The binder covers a mostly helical patch on Mini-ribonuclease 3 from Paenibacillaceae. Acidic and basic side chains line this surface, with a small nonpolar stretch of proline and leucine and a lysine-bearing loop nearby. The binder is an 87-residue minibinder that meets the patch with three helices.

Target sequence: MNGREEGSALLFHLPAKPPQLMNPVVLAYIGDAVYELLVRQYLISLPNQKSNHLHREATRYVSAKGQRAVLERWQPHLTEEEADVVRRGRNAKSGNPPKNADPADYRLATALESLVGYLYYEGRTGRLHELLRIGLGEEGSS

Starting binder sequence: HRPLTLEEEARSIIEDFRSGGASQILRWARRVQEEGLEPAREAKREIRAHYREIRARHGRYFTPEERASLDEVEREALAILDGARSR

The two are predicted to dock like this:
Amino acid sequence: MNGREEGSALLFHLPAKPPQLMNPVVLAYIGDAVYELLVRQYLISLPNQKSNHLHREATRYVSAKGQRAVLERWQPHLTEEEADVVRRGRNAKSGNPPKNADPADYRLATALESLVGYLYYEGRTGRLHELLRIGLGEEGSS
Amino acid sequence: HRPLTLEEEARSIIEDFRSGGASQILRWARRVQEEGLEPAREAKREIRAHYREIRARHGRYFTPEERASLDEVEREALAILDGARSR
Repeated sequence: MNGREEGSALLFHLPAKPPQLMNPVVLAYIGDAVYELLVRQYLISLPNQKSNHLHREATRYVSAKGQRAVLERWQPHLTEEEADVVRRGRNAKSGNPPKNADPADYRLATALESLVGYLYYEGRTGRLHELLRIGLGEEGSS
Repeated sequence: HRPLTLEEEARSIIEDFRSGGASQILRWARRVQEEGLEPAREAKREIRAHYREIRARHGRYFTPEERASLDEVEREALAILDGARSR
């Protein structure tokens, strides 16, 4: 059976320290990859799988503006713990911030990615899926 | 993409501490105590290692007030975990 129960999280290497002690930029580093994986899984679960459609839809969600929109939909559903992670990620510094980006959009994208990375390392895949359904606008459909 | 200097990292650590990092560590310590997420001995070891690393790498760039604030949160987290150990 493909997608065996034990390996579904794709977590082969544990982080060197608990996620609560990790730098938000490092959480965002892994969260960027995890978020994109989960968005692509969602899109491939839908009927239209033409490649330019998949690319266009994925870009909508993984762009800084798209991630800001997703995080805004998450906000009223976040626990205090999760809101704290988002706040830490929003205020985190990176060594080379983009000069042309809207700084608010960039910080909010980093905040989303930090939360995704945090939940991923915490093994809260069910919670990640719940937030993705909220953020992507897919609730209770067929 | 360019890595931060150690001094810039120290500034980032203090900003994170002030913007929720301290609160998250204390919340985690309470969860270990209340929910048994992991053994309290192990959580204490991880906290001590975390702050030992910060002091070794960045300690020269903290003001005395900043150092005292970090030390106080470490002590508070350890005290929370000691409470879980004695109950």

All structures and effects on binding here come from a computer model's assessment of the interface, and none is measured. Each design mutates the working design, meaning the best so far, and is compared with it. Mutations are always in the binder.

## Design 1: positions 16, 27 and 31

Changing Asp16 to Asn, Arg27 to Leu and Arg31 to Tyr makes predicted affinity fall sharply. In the starting design, Asp16 on the first helix forms a salt bridge with the target's Arg88. On the second helix, Arg27 pairs with the target's Glu80 and Asp84, and Arg31 with Glu81 and Glu122. All three charges vanish, and the model can no longer place the binder reliably.

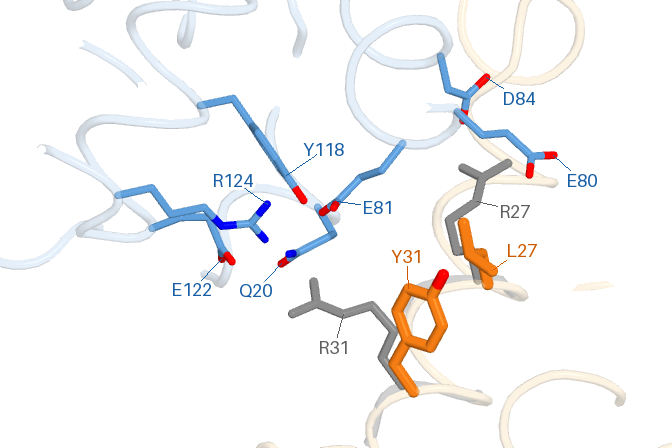
Arg27 to Leu and Arg31 to Tyr, overlaid on the earlier pose near Glu81, Asp84 and Glu122, with old side chains gray, new ones orange and target residues blue. Each close-up shows one of several predicted models, with close polar atoms joined by dashes; only those that persist from model to model count as bonds in the text.

## Design 2: positions 15 and 16

With Glu15 to Ala and Asp16 to Gln, predicted affinity falls steeply. Glu15 only grazes the target's Lys93, so the lost charge opposite Arg88 is the likelier cause, though the variant's placement is too uncertain to tell.

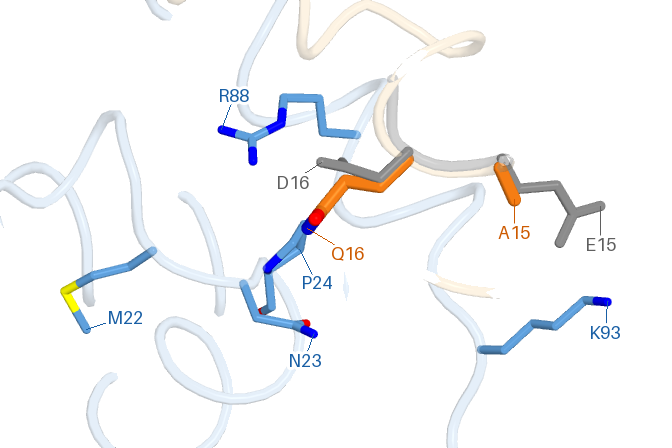
Glu15 to Ala and Asp16 to Gln, overlaid on the earlier pose near Arg88 and Lys93.

## Design 3: positions 12 and 23

Ser12 to Pro and Ser23 to Val bring a large fall in predicted affinity, with no dependable binding mode. The serines only brush the target's Lys93 and Asp84, respectively. Both sit in helices, which proline disrupts and valine suits poorly, so the trouble may lie in the binder's own structure.

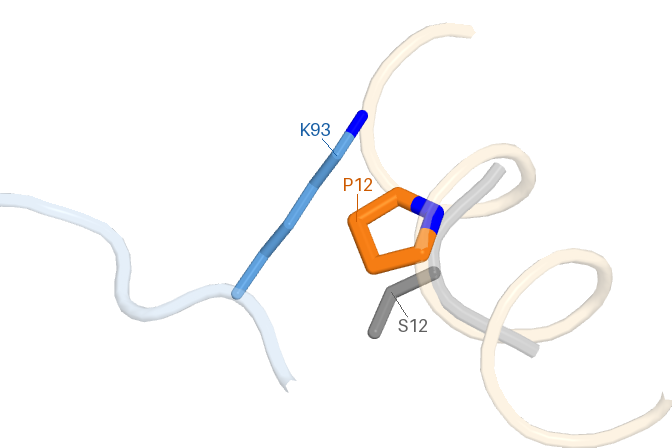
Ser12 to Pro, overlaid on the earlier pose beside Lys93.

## Design 4: positions 15 and 16

Glu15 goes to Asp and Asp16 to Ala, and predicted affinity falls a long way. Alanine cannot pair with the target's Arg88. Keeping an acid next door is not enough to give the binder a settled position.

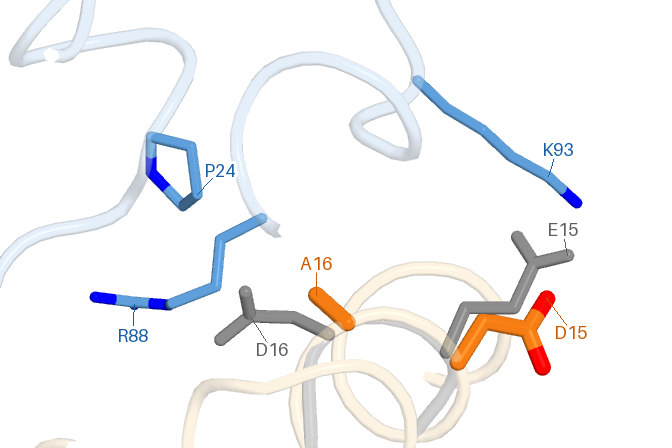
Glu15 to Asp and Asp16 to Ala, overlaid on the earlier pose near Arg88 and Lys93.

## Design 5: position 16

Asp16 to Glu, on its own, makes predicted affinity fall sharply and leaves the docking uncertain. Glutamate keeps the charge but is one carbon longer. The salt bridge with the target's Arg88 therefore seems to depend on reach as well as charge.

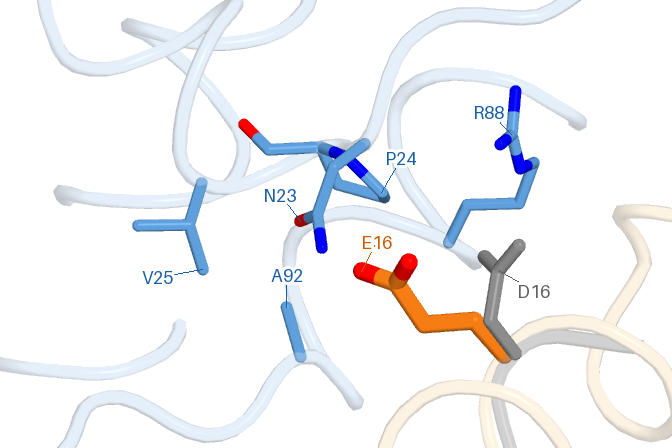
Asp16 to Glu, overlaid on the earlier pose near Pro24 and Arg88.

## Design 6: positions 2, 19 and 20

After Arg2 to Leu, Ser19 to Trp and Gly20 to Phe, predicted affinity falls heavily. Arg2 skims the target's Gly95 and Asn96. Ser19 rests against the target's Asn91 and makes a backbone hydrogen bond with Arg87, while the binder's Gly20 lies just off that same helix. Large rings may not fit here, though the model offers no reliable complex to check.

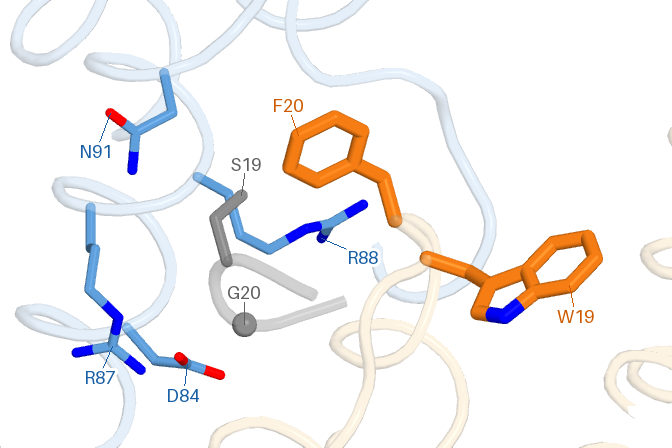
Ser19 to Trp and Gly20 to Phe, overlaid on the earlier pose near Arg87, Arg88 and Asn91.

## Design 7: positions 15, 23 and 46

Combining Glu15 to Phe, Ser23 to Asn and Glu46 to Asp produces a steep fall in predicted affinity. Only Glu46, on the third helix, has a substantial contact to lose, with the target's Pro18. The variant has no trustworthy placement, and the old contacts do not reveal why.

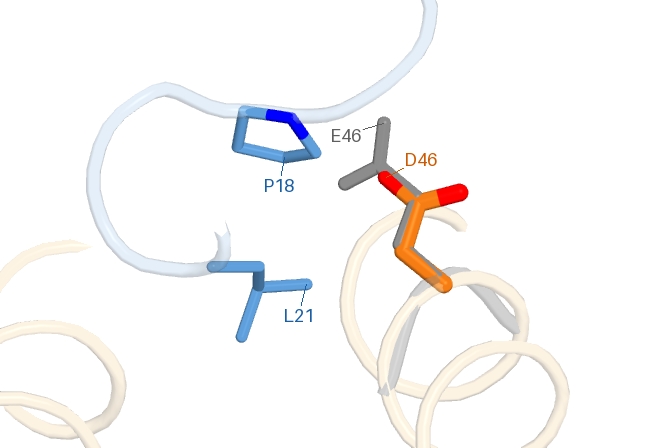
Glu46 to Asp, overlaid on the earlier pose near Pro18 and Leu21.

## Design 8: positions 15 and 16

Glu15 to Gly with Asp16 to Asn makes predicted affinity fall greatly, again without a clear docking. Asparagine matches aspartate's size but offers the target's Arg88 no charge, and glycine may loosen the helix. The starting sequence remains the working design.

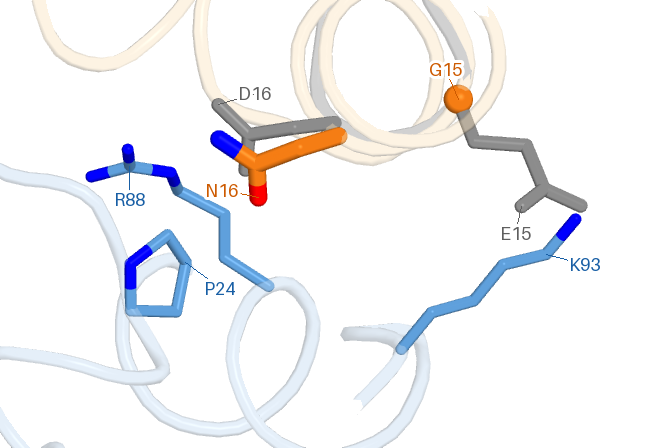
Glu15 to Gly and Asp16 to Asn, overlaid on the earlier pose near Arg88 and Lys93.

## Design 9: position 46

Glu46 to Gln makes predicted affinity rise sharply. Both side chains lie against the target's Pro18, so the contacts do not explain the gain. Perhaps a neutral amide is easier to shield from water beside a nonpolar ring than a charged acid is. This becomes the working design.

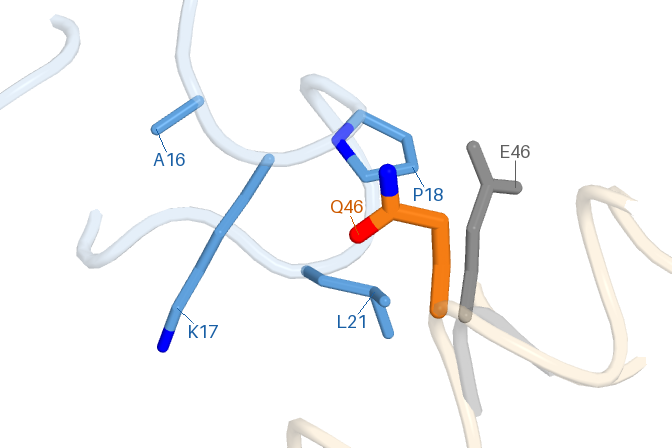
Glu46 to Gln beside Lys17, Pro18 and Leu21.

## Design 10: positions 4 and 19

With Leu4 to Ser and Ser19 to Gln, predicted affinity falls. Gln19 keeps serine's hydrogen bonds with the target's Arg87 and Asn91. Leu4, in a binder loop, leans on the target's Lys93 and Gly95, and the smaller serine loses that hold, which may account for the decline.

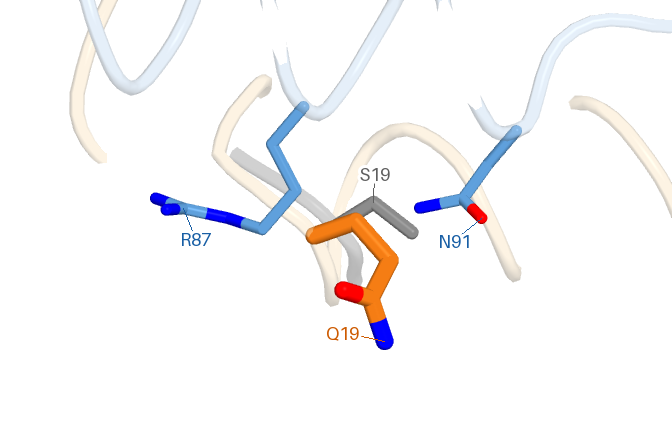
Ser19 to Gln beside Arg87 and Asn91.

## Design 11: positions 12, 15 and 23

Ser12 to Glu, Glu15 to Gln and Ser23 to Arg together make predicted affinity rise. Glu12 and Gln15 gain hydrogen bonds to the target's backbone at Lys93 and Asn91, respectively. Arg23 reaches the target's Asp84 for a salt bridge, despite the like charge of Arg87 nearby. The binder's Ser19 trades its backbone bond with Arg87 for contact with Arg88. No single mutation can take the credit, and all three join the working design.

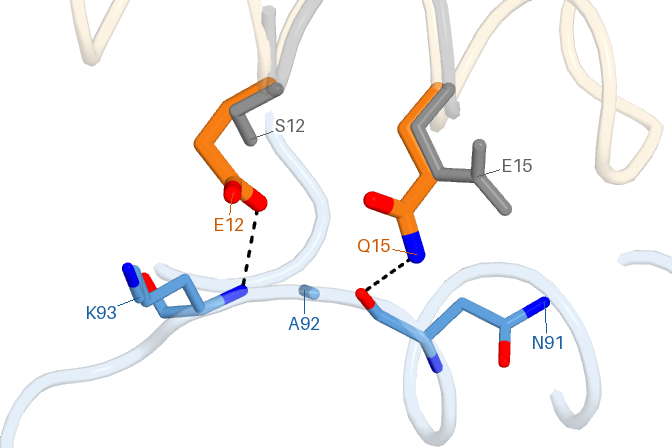
Ser12 to Glu and Glu15 to Gln beside Asn91, Ala92 and Lys93.

## Design 12: position 33

Gln33 to Tyr causes a large fall in predicted affinity. Neither residue stays in touch with the target, so the effect is presumably indirect. Along the same helix, the binder's Trp28 loses a hydrogen bond to the target's Gln20 and contact with Leu21, while the binder's Gln24 picks up Glu81 and Asp84. The helix may have shifted.

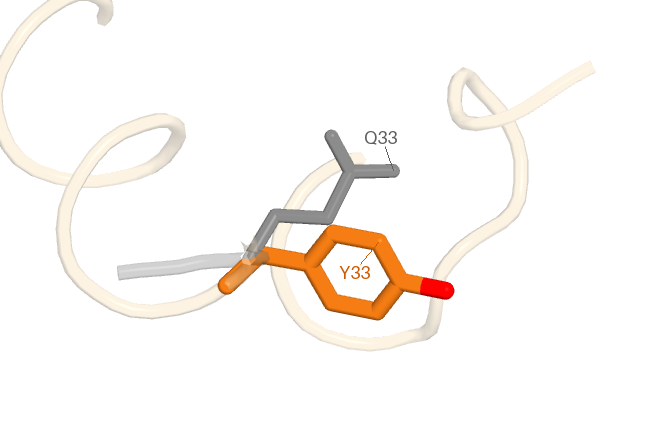
Gln33 to Tyr, with no target residue close enough to draw.

## Design 13: positions 31 and 46

Predicted affinity falls steeply with Arg31 to Glu and Gln46 to Met, and the binder's position becomes uncertain. The charge reversal replaces a salt bridge to the target's Glu122 with likely repulsion. Methionine also displaces the glutamine against the target's Pro18, and the two effects cannot be separated.

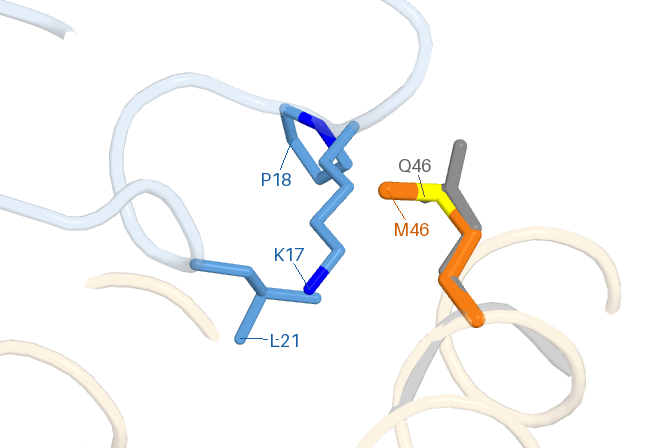
Gln46 to Met, overlaid on the earlier pose near Lys17, Pro18 and Leu21.

## Design 14: positions 17 and 24

Phe17 to His and Gln24 to Leu give a rise in predicted affinity. Binder position 17 has no lasting target contact either way. Leu24 gives up glutamine's hydrogen bonds to the target's Arg88 and Tyr118, and instead nestles among Gln20, Val85, Arg88 and Tyr118. That nonpolar fit is a plausible source of the gain, though it is not tested alone. Both mutations enter the working design.

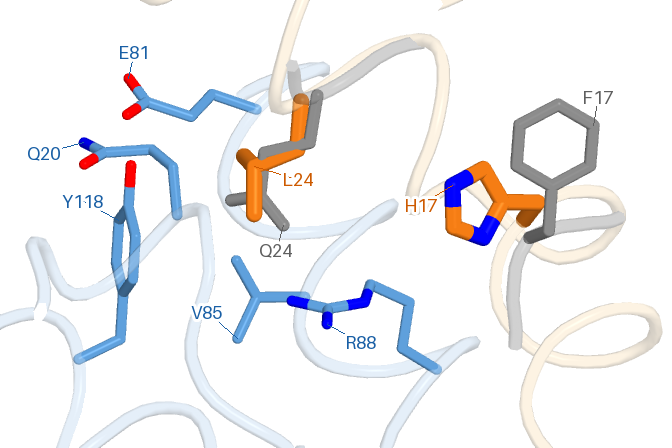
Phe17 to His and Gln24 to Leu, shown with Gln20, Val85, Arg88 and Tyr118.

## Design 15: position 12

Glu12 to Ala leaves predicted affinity essentially unchanged. The hydrogen bond to the backbone of the target's Lys93 disappears, as does the one from the binder's Gln15 to Asn91. Those bonds apparently add little, perhaps because water can replace them. The working design keeps Glu12.

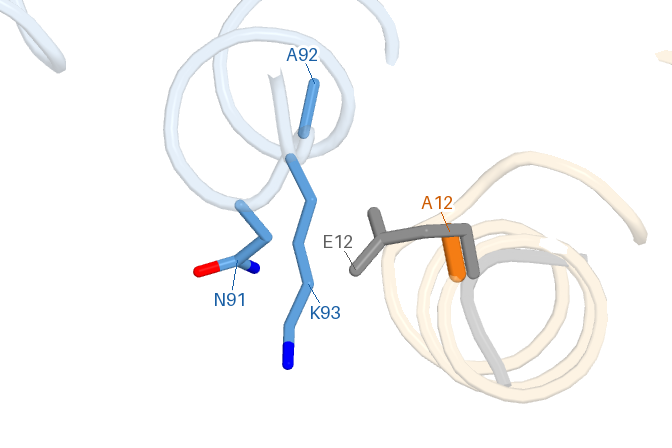
Glu12 to Ala beside Asn91, Ala92 and Lys93.

## Design 16: positions 4, 19 and 24

Under Leu4 to Val, Ser19 to Gly and Leu24 to Val, predicted affinity falls. Val4 loses a faint contact with the target's Lys93. Gly19 lacks serine's hydrogen bonds with Asn91 and Arg87, the latter having returned in the working design. Val24 reaches only the target's Gln20, and the binder's Glu12 and Gln15 lose their hydrogen bonds too. The smaller side chains seem to leave the interface underfilled.

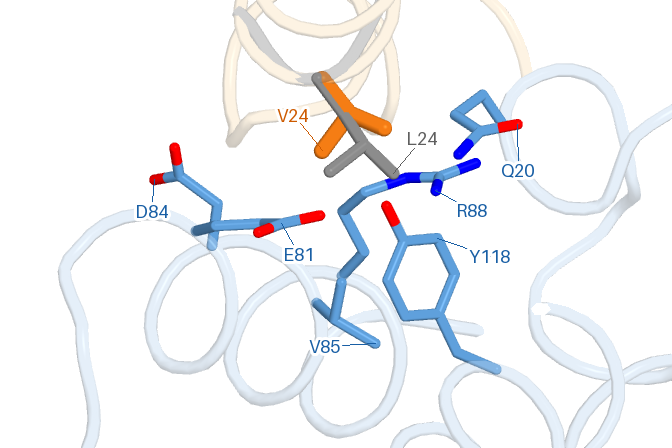
Leu24 to Val near Gln20, Val85, Arg88 and Tyr118.

## Design 17: positions 24 and 27

Leu24 to Phe and Arg27 to His make predicted affinity fall sharply. Phe24 loses the target's Arg88 and spreads toward the acidic Glu81 and Asp84. His27, shorter than arginine and mostly uncharged, gives up both the salt bridge to Asp84 and the contact with Glu81. Either change could be costly.

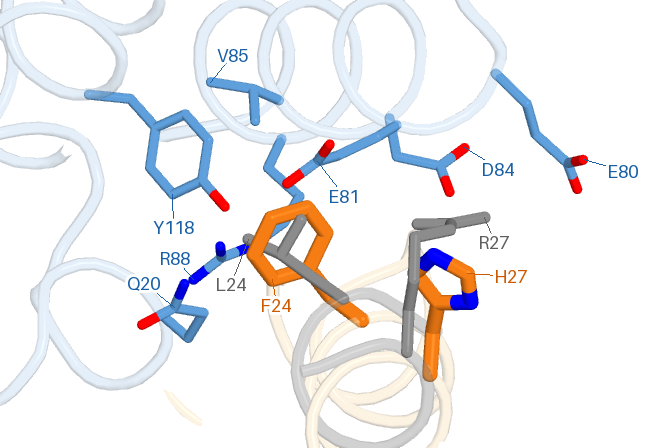
Leu24 to Phe and Arg27 to His near Glu81, Asp84, Val85 and Tyr118.

## Design 18: position 27

Arg27 to Tyr alone brings a large fall in predicted affinity. Tyrosine still rests on the target's Glu81 but cannot form the salt bridge with Asp84, which suggests that charge matters more than bulk here. The binder's Ser19, Leu24 and Trp28 also lose contact with the target's Asn91, Tyr118 and Leu21, respectively.

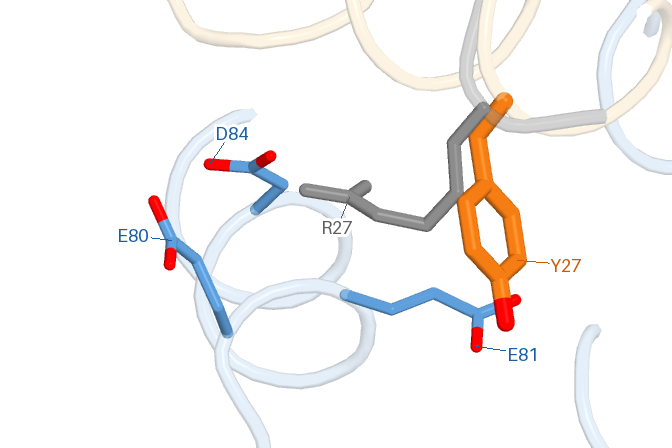
Arg27 to Tyr beside Glu80, Glu81 and Asp84.

## What this target wants

The best overall is design 14, which carries Ser12 to Glu, Glu15 to Gln, Phe17 to His, Ser23 to Arg, Gln24 to Leu and Glu46 to Gln. Its interface is modelled with confidence, and its predicted affinity is far above the starting design's.

Final binder sequence: HRPLTLEEEAREIIQDHRSGGARLILRWARRVQEEGLEPAREAKRQIRAHYREIRARHGRYFTPEERASLDEVEREALAILDGARSR

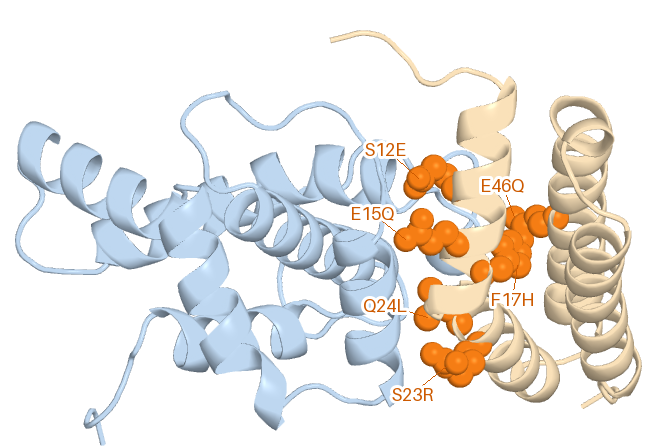
The final complex, with the target pale blue, the binder pale orange and side chains that differ from the start as orange spheres.

The predictions favor matched charges along the target's helices. The clearest cases are the binder's Asp16 against Arg88, where even glutamate fails, and Arg27 against Asp84. With less direct evidence, they also favor arginines at binder positions 23 and 31, facing Asp84 and Glu122.

They favor neutral glutamine over glutamate at position 46, beside the target's Pro18. Position 24 appears to suit a medium-sized nonpolar leucine against Val85 and Tyr118, and position 19 a small polar serine against Asn91. The binder's Ile25, Trp28 and His50 cover the target's Leu21, and Glu53 pairs with Lys17, though none of these is tested by mutation. Position 12 accepts glutamate or alanine.

The changes to avoid, by these predictions, are removing or reversing the paired charges, putting proline in the first helix, crowding positions 19 and 20 with rings, and shrinking several contact residues at once. Even positions away from the target need care, as the tyrosine at 33 shows.